# Changing a nanobody against the BRCT domain of DNA ligase 4

A phenylalanine on a helix, with two more close by in the sequence, gives this site on the BRCT domain of human DNA ligase 4 its aromatic character. The binder is a nanobody, and each step changes the best design so far, called the current lead. All structures and binding effects here come from computation, not experiment.

Target sequence: SPLSMFRRHTVYLDSYAVINDLSTKNEGTRLAIKALELRFHGAKVVSCLAEGVSHVIIGEDHSRVADFKAFRRTFKRKFKILKESWVTDSIDKCELQEENQYLI

Starting nanobody: QVQLQESGGGLVQAGGSLRLSCAASGFIFSISDMGWYRQAPGKEREFVAWIDSGGDTKYADSVKGRFTISRDNAKNTVYLQMNSLKPEDTAVYYCARLELSGYGFRFYWGQGTQVTVSS

That phenylalanine is the target's Phe71, and its neighbors are Phe68 and Phe75. In the starting model, the binder's CDR3 loop covers them with Leu98, Phe105 and Phe107, while its CDR2 and framework meet the target around Arg73 and Thr74. Nanobody numbering is sequential along the chain.

## Step 1: F105H

If F105H were made, predicted binding would be severely compromised. The binder's Phe105 rests against target Leu49, Asp67, Phe68 and Phe71, and its backbone hydrogen-bonds to Arg64. With histidine, no reliable bound arrangement emerges, perhaps because a polar ring suits this oily patch poorly. The starting design remains the lead.

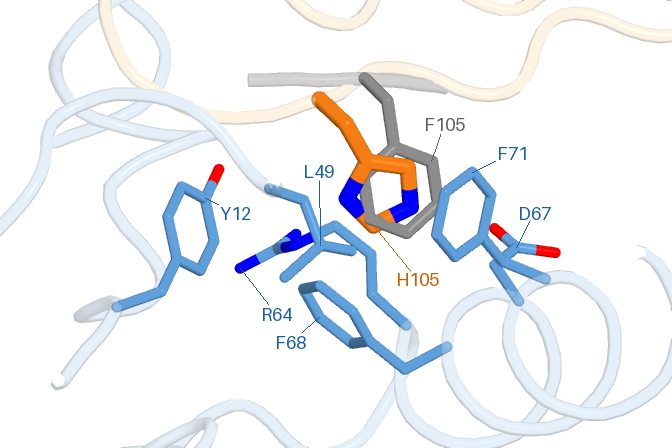
F105H, with the old side chain gray, the new one orange, and target residues including Leu49, Phe68 and Phe71 blue. These views use one predicted model apiece and draw its polar contacts as dashes; the text goes by what most predictions agree on, which may be fewer bonds.

## Step 2: Y103F

The Y103F change in CDR3 is predicted to spare affinity. Without the hydroxyl, the residue keeps its backbone hydrogen bond to target Tyr12 and its contact with Ser47, and also reaches Cys48. The hydroxyl seems dispensable, but the lead keeps tyrosine.

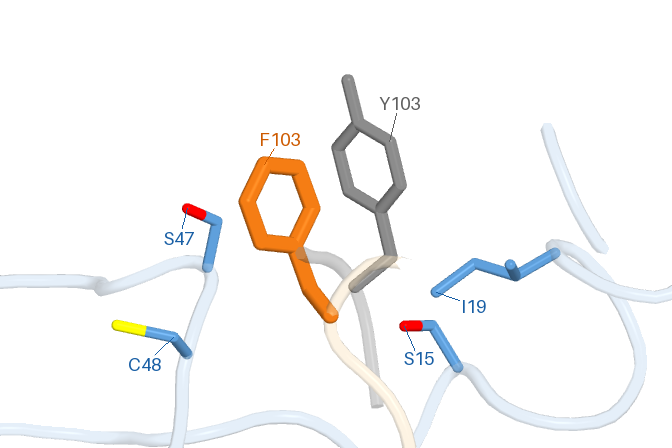
Y103F beside target Ser15, Ile19, Ser47 and Cys48.

## Step 3: L100R

Versus the current lead, the L100R variant is expected to be the stronger binder. Leu100, in CDR3, has no lasting contact with the target, whereas arginine grazes target Phe71 and Phe75. Its long chain and flat, positive tip can lie favorably against aromatic rings, though such light contact is a tentative explanation. L100R is carried forward.

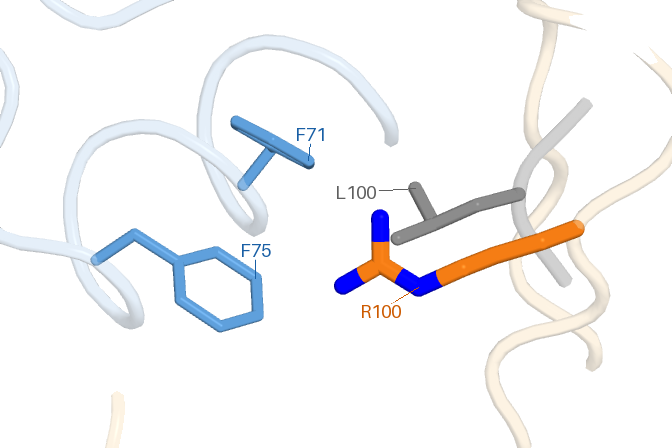
L100R beside target Phe71 and Phe75.

## Step 4: F105P

If F105P were made, computed binding would be about the same. Proline gives up target Asp67 but still meets Leu49, Phe68 and Phe71 and keeps the backbone bond to Arg64, so a small nonpolar ring apparently suffices.

Elsewhere, binder Asp61 gains a salt bridge to target Lys76, while binder Glu99 and Ser101 lose hydrogen bonds to target Tyr16 and Asn20. Such trades may cancel out. The lead stays as it is.

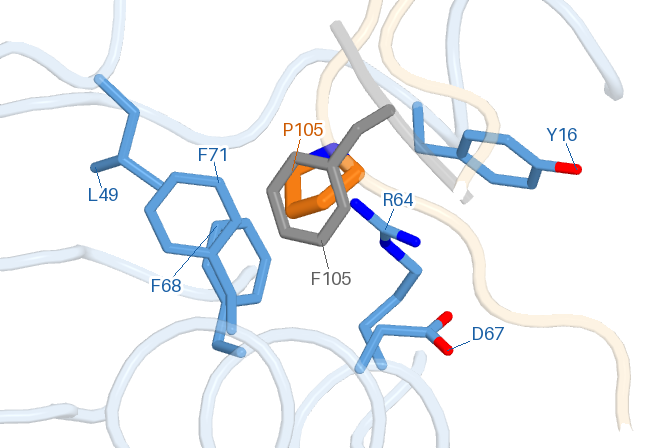
F105P among target Leu49, Arg64, Asp67, Phe68 and Phe71.

## Step 5: D33E and F105P

Together, D33E and F105P are predicted to boost affinity. In CDR1, Asp33 has no stable partner, while the longer glutamate just reaches target Phe75. Pro105 sits as before, and binder Leu98 and Arg100 settle against target Phe71. Since proline alone is predicted to be neutral, Glu33 appears to help in this setting, although its faint contact hardly explains why. Both changes enter the lead.

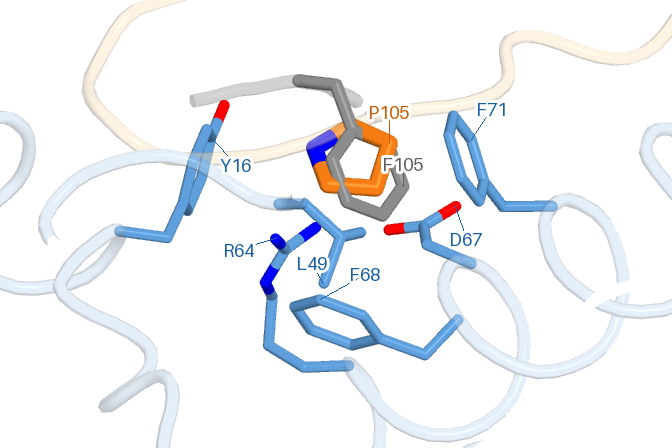
F105P with target Tyr16, Leu49, Phe68 and Phe71.

## Step 6: W50E and R106N

Versus the current lead, the variant with W50E and R106N is predicted to be a far weaker binder. Trp50, in CDR2, lies on target Thr74 and Phe75, while Arg106, in CDR3, leans on and hydrogen-bonds to target Tyr16. With shorter, polar replacements, the complex cannot be modeled convincingly. Either loss could be responsible, and neither change is kept.

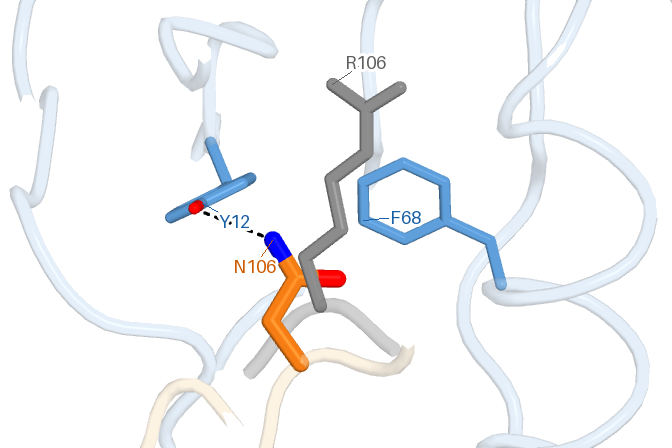
R106N near target Tyr12 and Phe68, with the old binder laid onto the new pose.

## Step 7: Y103L and P105F

If Y103L and P105F were made, predicted binding would be little affected. In the current lead, Tyr103 now lies along target Ser15, Tyr16, Val18 and Ile19. Leucine instead sits by Ser47 and Cys48, with a backbone bond to Tyr12. Binder Phe105 regains target Asp67, but binder Arg100 loses its packing against Phe71 and Phe75. The loop seems to have comparably good arrangements, and the lead is unchanged.

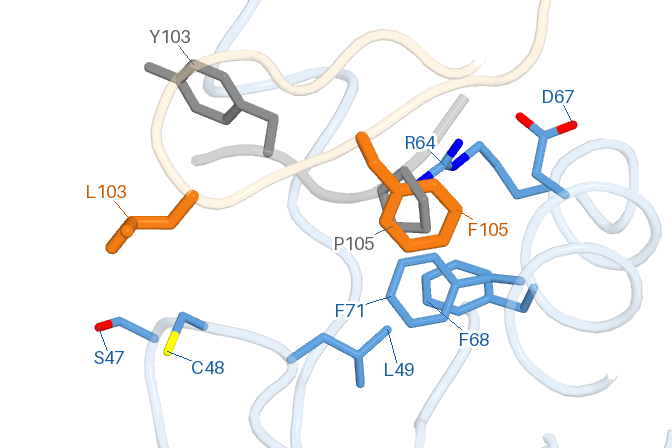
Y103L and P105F with target Ser47, Cys48, Leu49, Phe68 and Phe71.

## Step 8: R106K

The R106K change is expected to spare affinity. Lysine stays against target Tyr16 without arginine's hydrogen bond, and binder Tyr103 gains a backbone bond to target Arg64. A long, positive side chain may be enough here. The lead retains arginine.

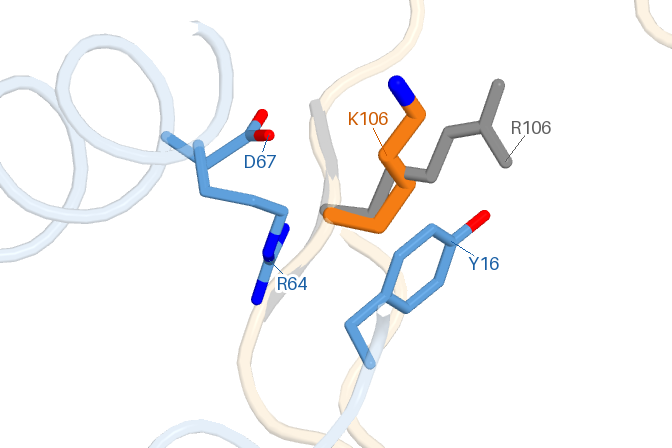
R106K beside target Tyr16, Arg64 and Asp67.

## Step 9: P105H

Against the current lead, the P105H variant is predicted to be a much weaker binder. Proline's fit against target Leu49, Phe68 and Phe71 gives way to a binder with no dependable placement. As in step 1, histidine's polarity is the likely problem, since the larger phenylalanine fits. Proline stays.

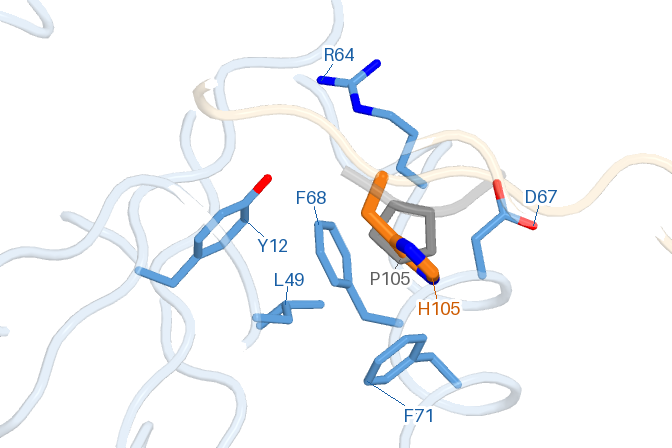
P105H among target Leu49, Arg64, Phe68 and Phe71.

## Step 10: P105E

If P105E were made, binding would be expected to suffer badly. Again no trustworthy complex emerges. Taking proline's place would mean burying a negative charge among the target's nonpolar side chains, near its Asp67, which is plausibly too costly. The change is dropped.

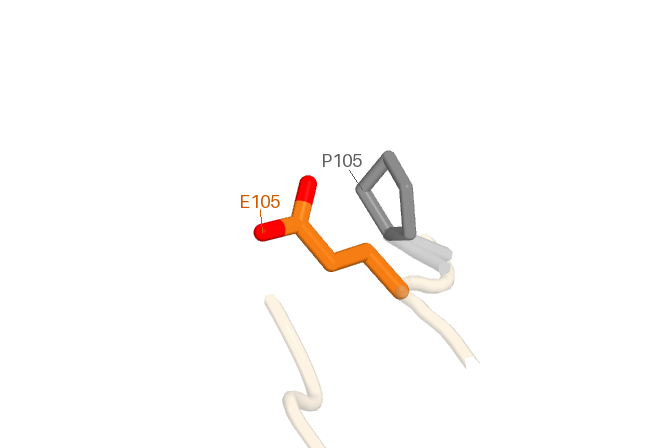
P105E with the old binder laid onto the new pose and no target residue close enough to draw.

## Step 11: G104W and F107K

The CDR3 pair G104W and F107K is predicted to compromise affinity severely. The backbone of binder Gly104 bonds to target Tyr12, and binder Phe107 covers target Asp67, Ala70 and Phe71. The variant has no well-defined bound position. Tryptophan may crowd the loop, or lysine may bring charge onto a largely nonpolar surface, but the effects cannot be separated. Both are discarded.

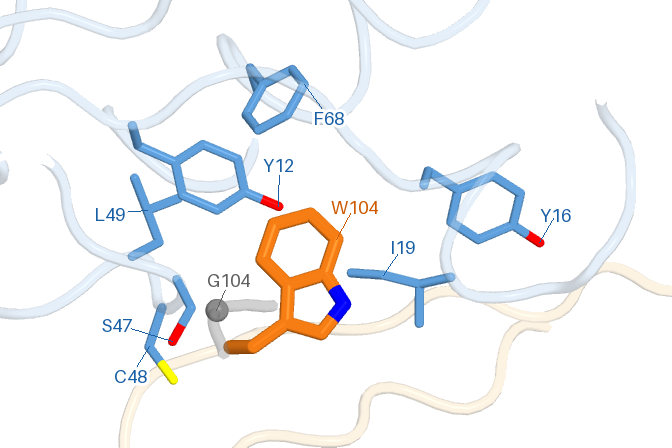
G104W near target Tyr12, Tyr16, Ile19 and Leu49, with the old binder laid onto the new pose.

## Step 12: E33D and Y103G

Versus the current lead, the variant with E33D and Y103G is expected to be an equally good binder. Asp33 no longer brushes target Phe75. Gly103 gives up the ring's contacts around target Tyr16, but backbone bonds form from binder Gly103 and Gly102 to target Arg64 and Asn20, perhaps compensating. Any benefit of Glu33 therefore looks dependent on context. The lead stands.

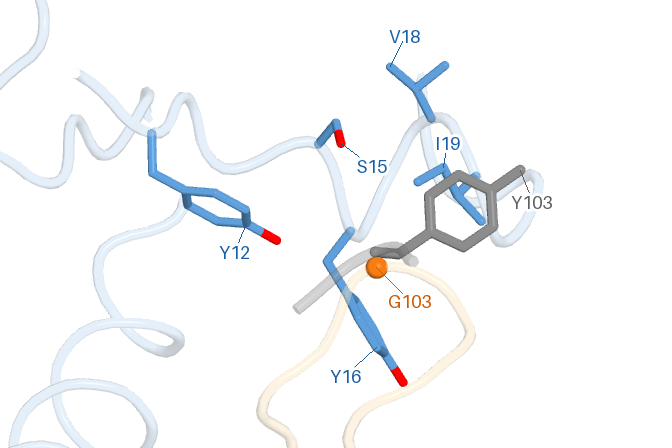
Y103G beside target Ser15, Tyr16, Val18 and Ile19.

## Step 13: R100F and P105F

If R100F and P105F were made, computed binding would be greatly weakened. Arg100 rests on target Phe71 and Phe75, whereas Phe100 only skims Phe71. Binder Trp50 and Lys58 also lose Phe75, and the salt bridge to target Lys76 disappears. Phe105 makes its familiar contacts and is tolerated in step 7, so suspicion falls on R100F, though it is not tested alone. Neither is kept.

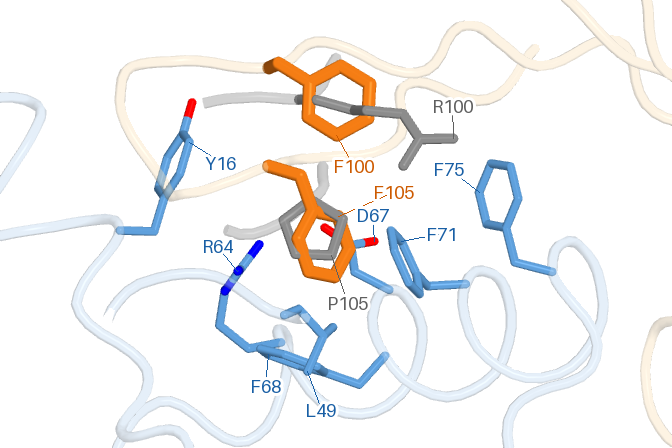
R100F and P105F with target Leu49, Phe68, Phe71 and Phe75.

## Step 14: K58V and F107Y

Combining K58V and F107Y sharply lowers predicted affinity. In CDR2, the long Lys58 lies against target Phe75, while valine only brushes Thr74. Tyr107 keeps phenylalanine's contacts, including a backbone bond to target Asp67, but binder Arg106 loses its packing with target Tyr16. Either the shorter reach at 58 or the added hydroxyl at 107 could be the cost. The lead takes neither.

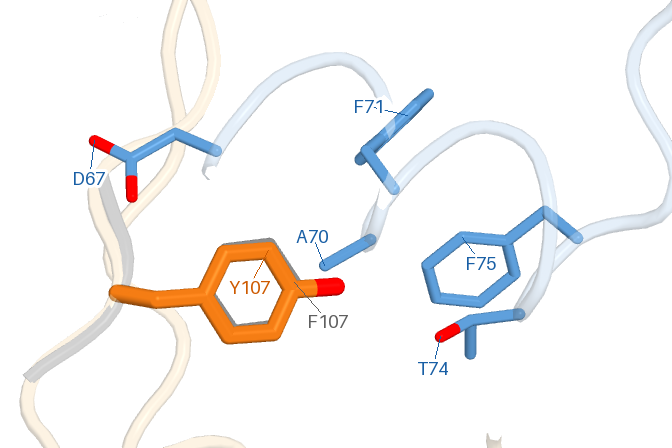
F107Y beside target Asp67, Ala70, Phe71, Thr74 and Phe75.

## Step 15: G102R

Compared with the current lead, the G102R variant is predicted to be the stronger binder. At this CDR3 position, glycine and arginine both make only glancing contact with target Tyr12, Ser15 and Ser47, so the contacts do not explain the gain. Replacing a flexible glycine might steady the loop. G102R is carried forward.

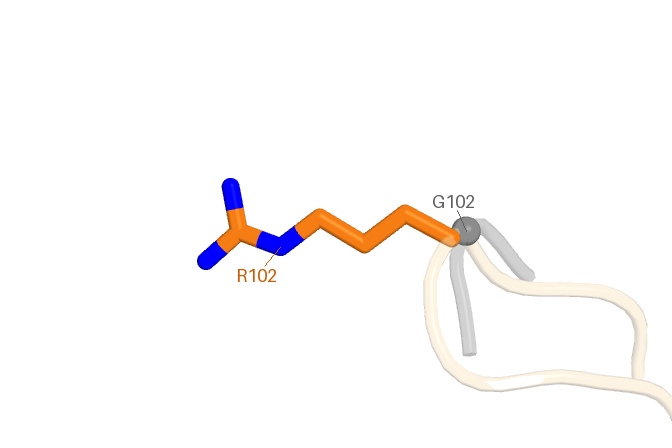
G102R, with no target residue close enough to draw.

## Step 16: Y103G

If Y103G were made alone, predicted binding would be essentially untouched. Tyr103's packing along target Ser15, Tyr16, Val18 and Ile19 goes, as does its backbone bond with Tyr16. In exchange, Gly103 bonds to target Arg64, and binder Arg102 to target Ile19 and Asn20. Hydrogen bonds involving the backbone again seem to offset the missing ring. The lead keeps tyrosine.

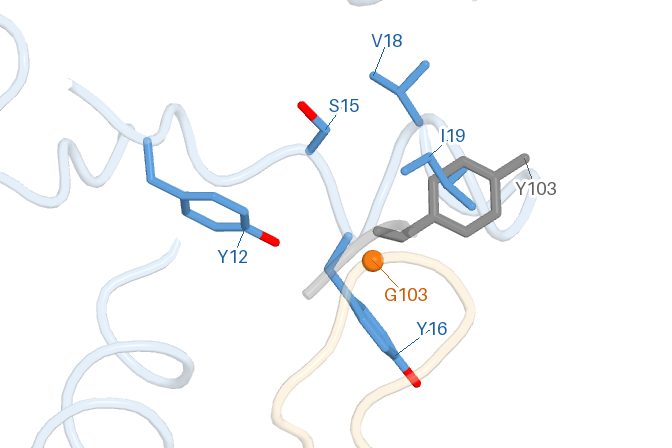
Y103G with target Tyr12, Ser15, Tyr16, Val18 and Ile19.

## Step 17: R102N and P105Y

Together, R102N and P105Y are expected to compromise affinity heavily. Asn102 lightly touches target Ser47 and Cys48. Tyr105 fills the usual patch and adds a hydrogen bond to the backbone of target Phe68. However, binder Arg100 loses its packing with target Phe71, and binder Tyr103 loses target Ser15 and the bond to Tyr16. The cause could be the hydroxyl, the missing arginine or both, and neither change is kept.

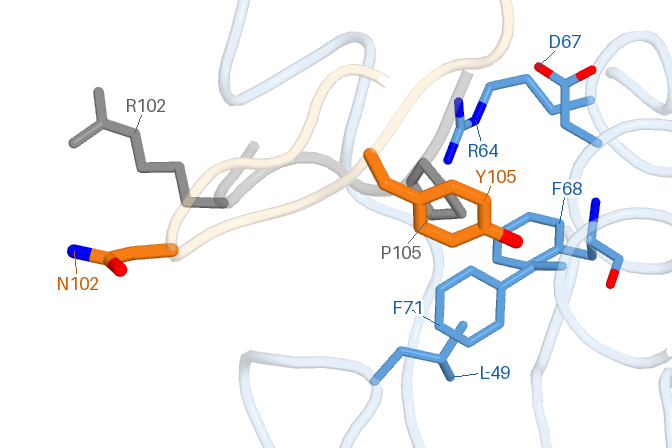
R102N and P105Y with target Leu49, Arg64, Asp67, Phe68 and Phe71.

## The final design

The best design is the lead from step 15, which carries D33E, L100R, G102R and F105P. It is predicted to bind far better than the start, with a confidently modeled interface.

Final sequence: QVQLQESGGGLVQAGGSLRLSCAASGFIFSISEMGWYRQAPGKEREFVAWIDSGGDTKYADSVKGRFTISRDNAKNTVYLQMNSLKPEDTAVYYCARLERSRYGPRFYWGQGTQVTVSS

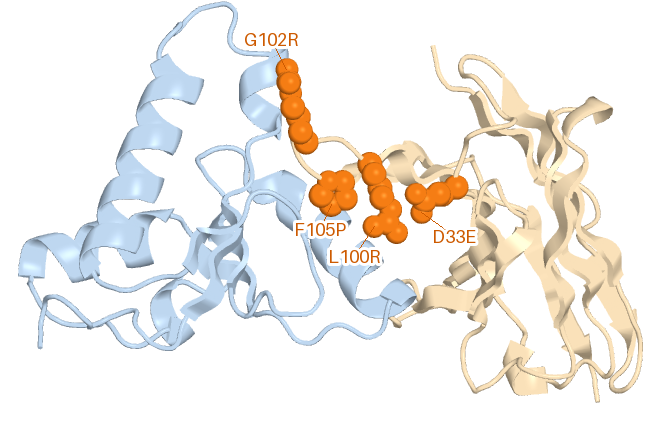
The whole final complex, with the target pale blue, the binder pale orange and the side chains that differ from the start as orange spheres.

## What this target wants

The predictions favor covering the target's aromatic helix. The clearest preference is at binder position 105, where a nonpolar ring, proline or phenylalanine, meets target Leu49, Phe68 and Phe71. Histidine and glutamate are best avoided there, and tyrosine is suspect. Arginine is favored at 100, against target Phe71 and Phe75, and at 102, for reasons that remain unclear.

The models also favor keeping the binder's aromatic Trp50 and Phe107, long Lys58 and small Gly104, although the evidence for each comes from paired changes. Binder Leu98 adds nonpolar cover, and the framework's Glu44 and Asp61 form salt bridges with target Arg73 and Lys76, but these positions are untested.

There is more predicted freedom at binder position 103, which accepts tyrosine, phenylalanine, leucine or glycine, and at 106, where lysine can stand in for arginine against target Tyr16. Glutamate at 33 may help, but does not appear essential.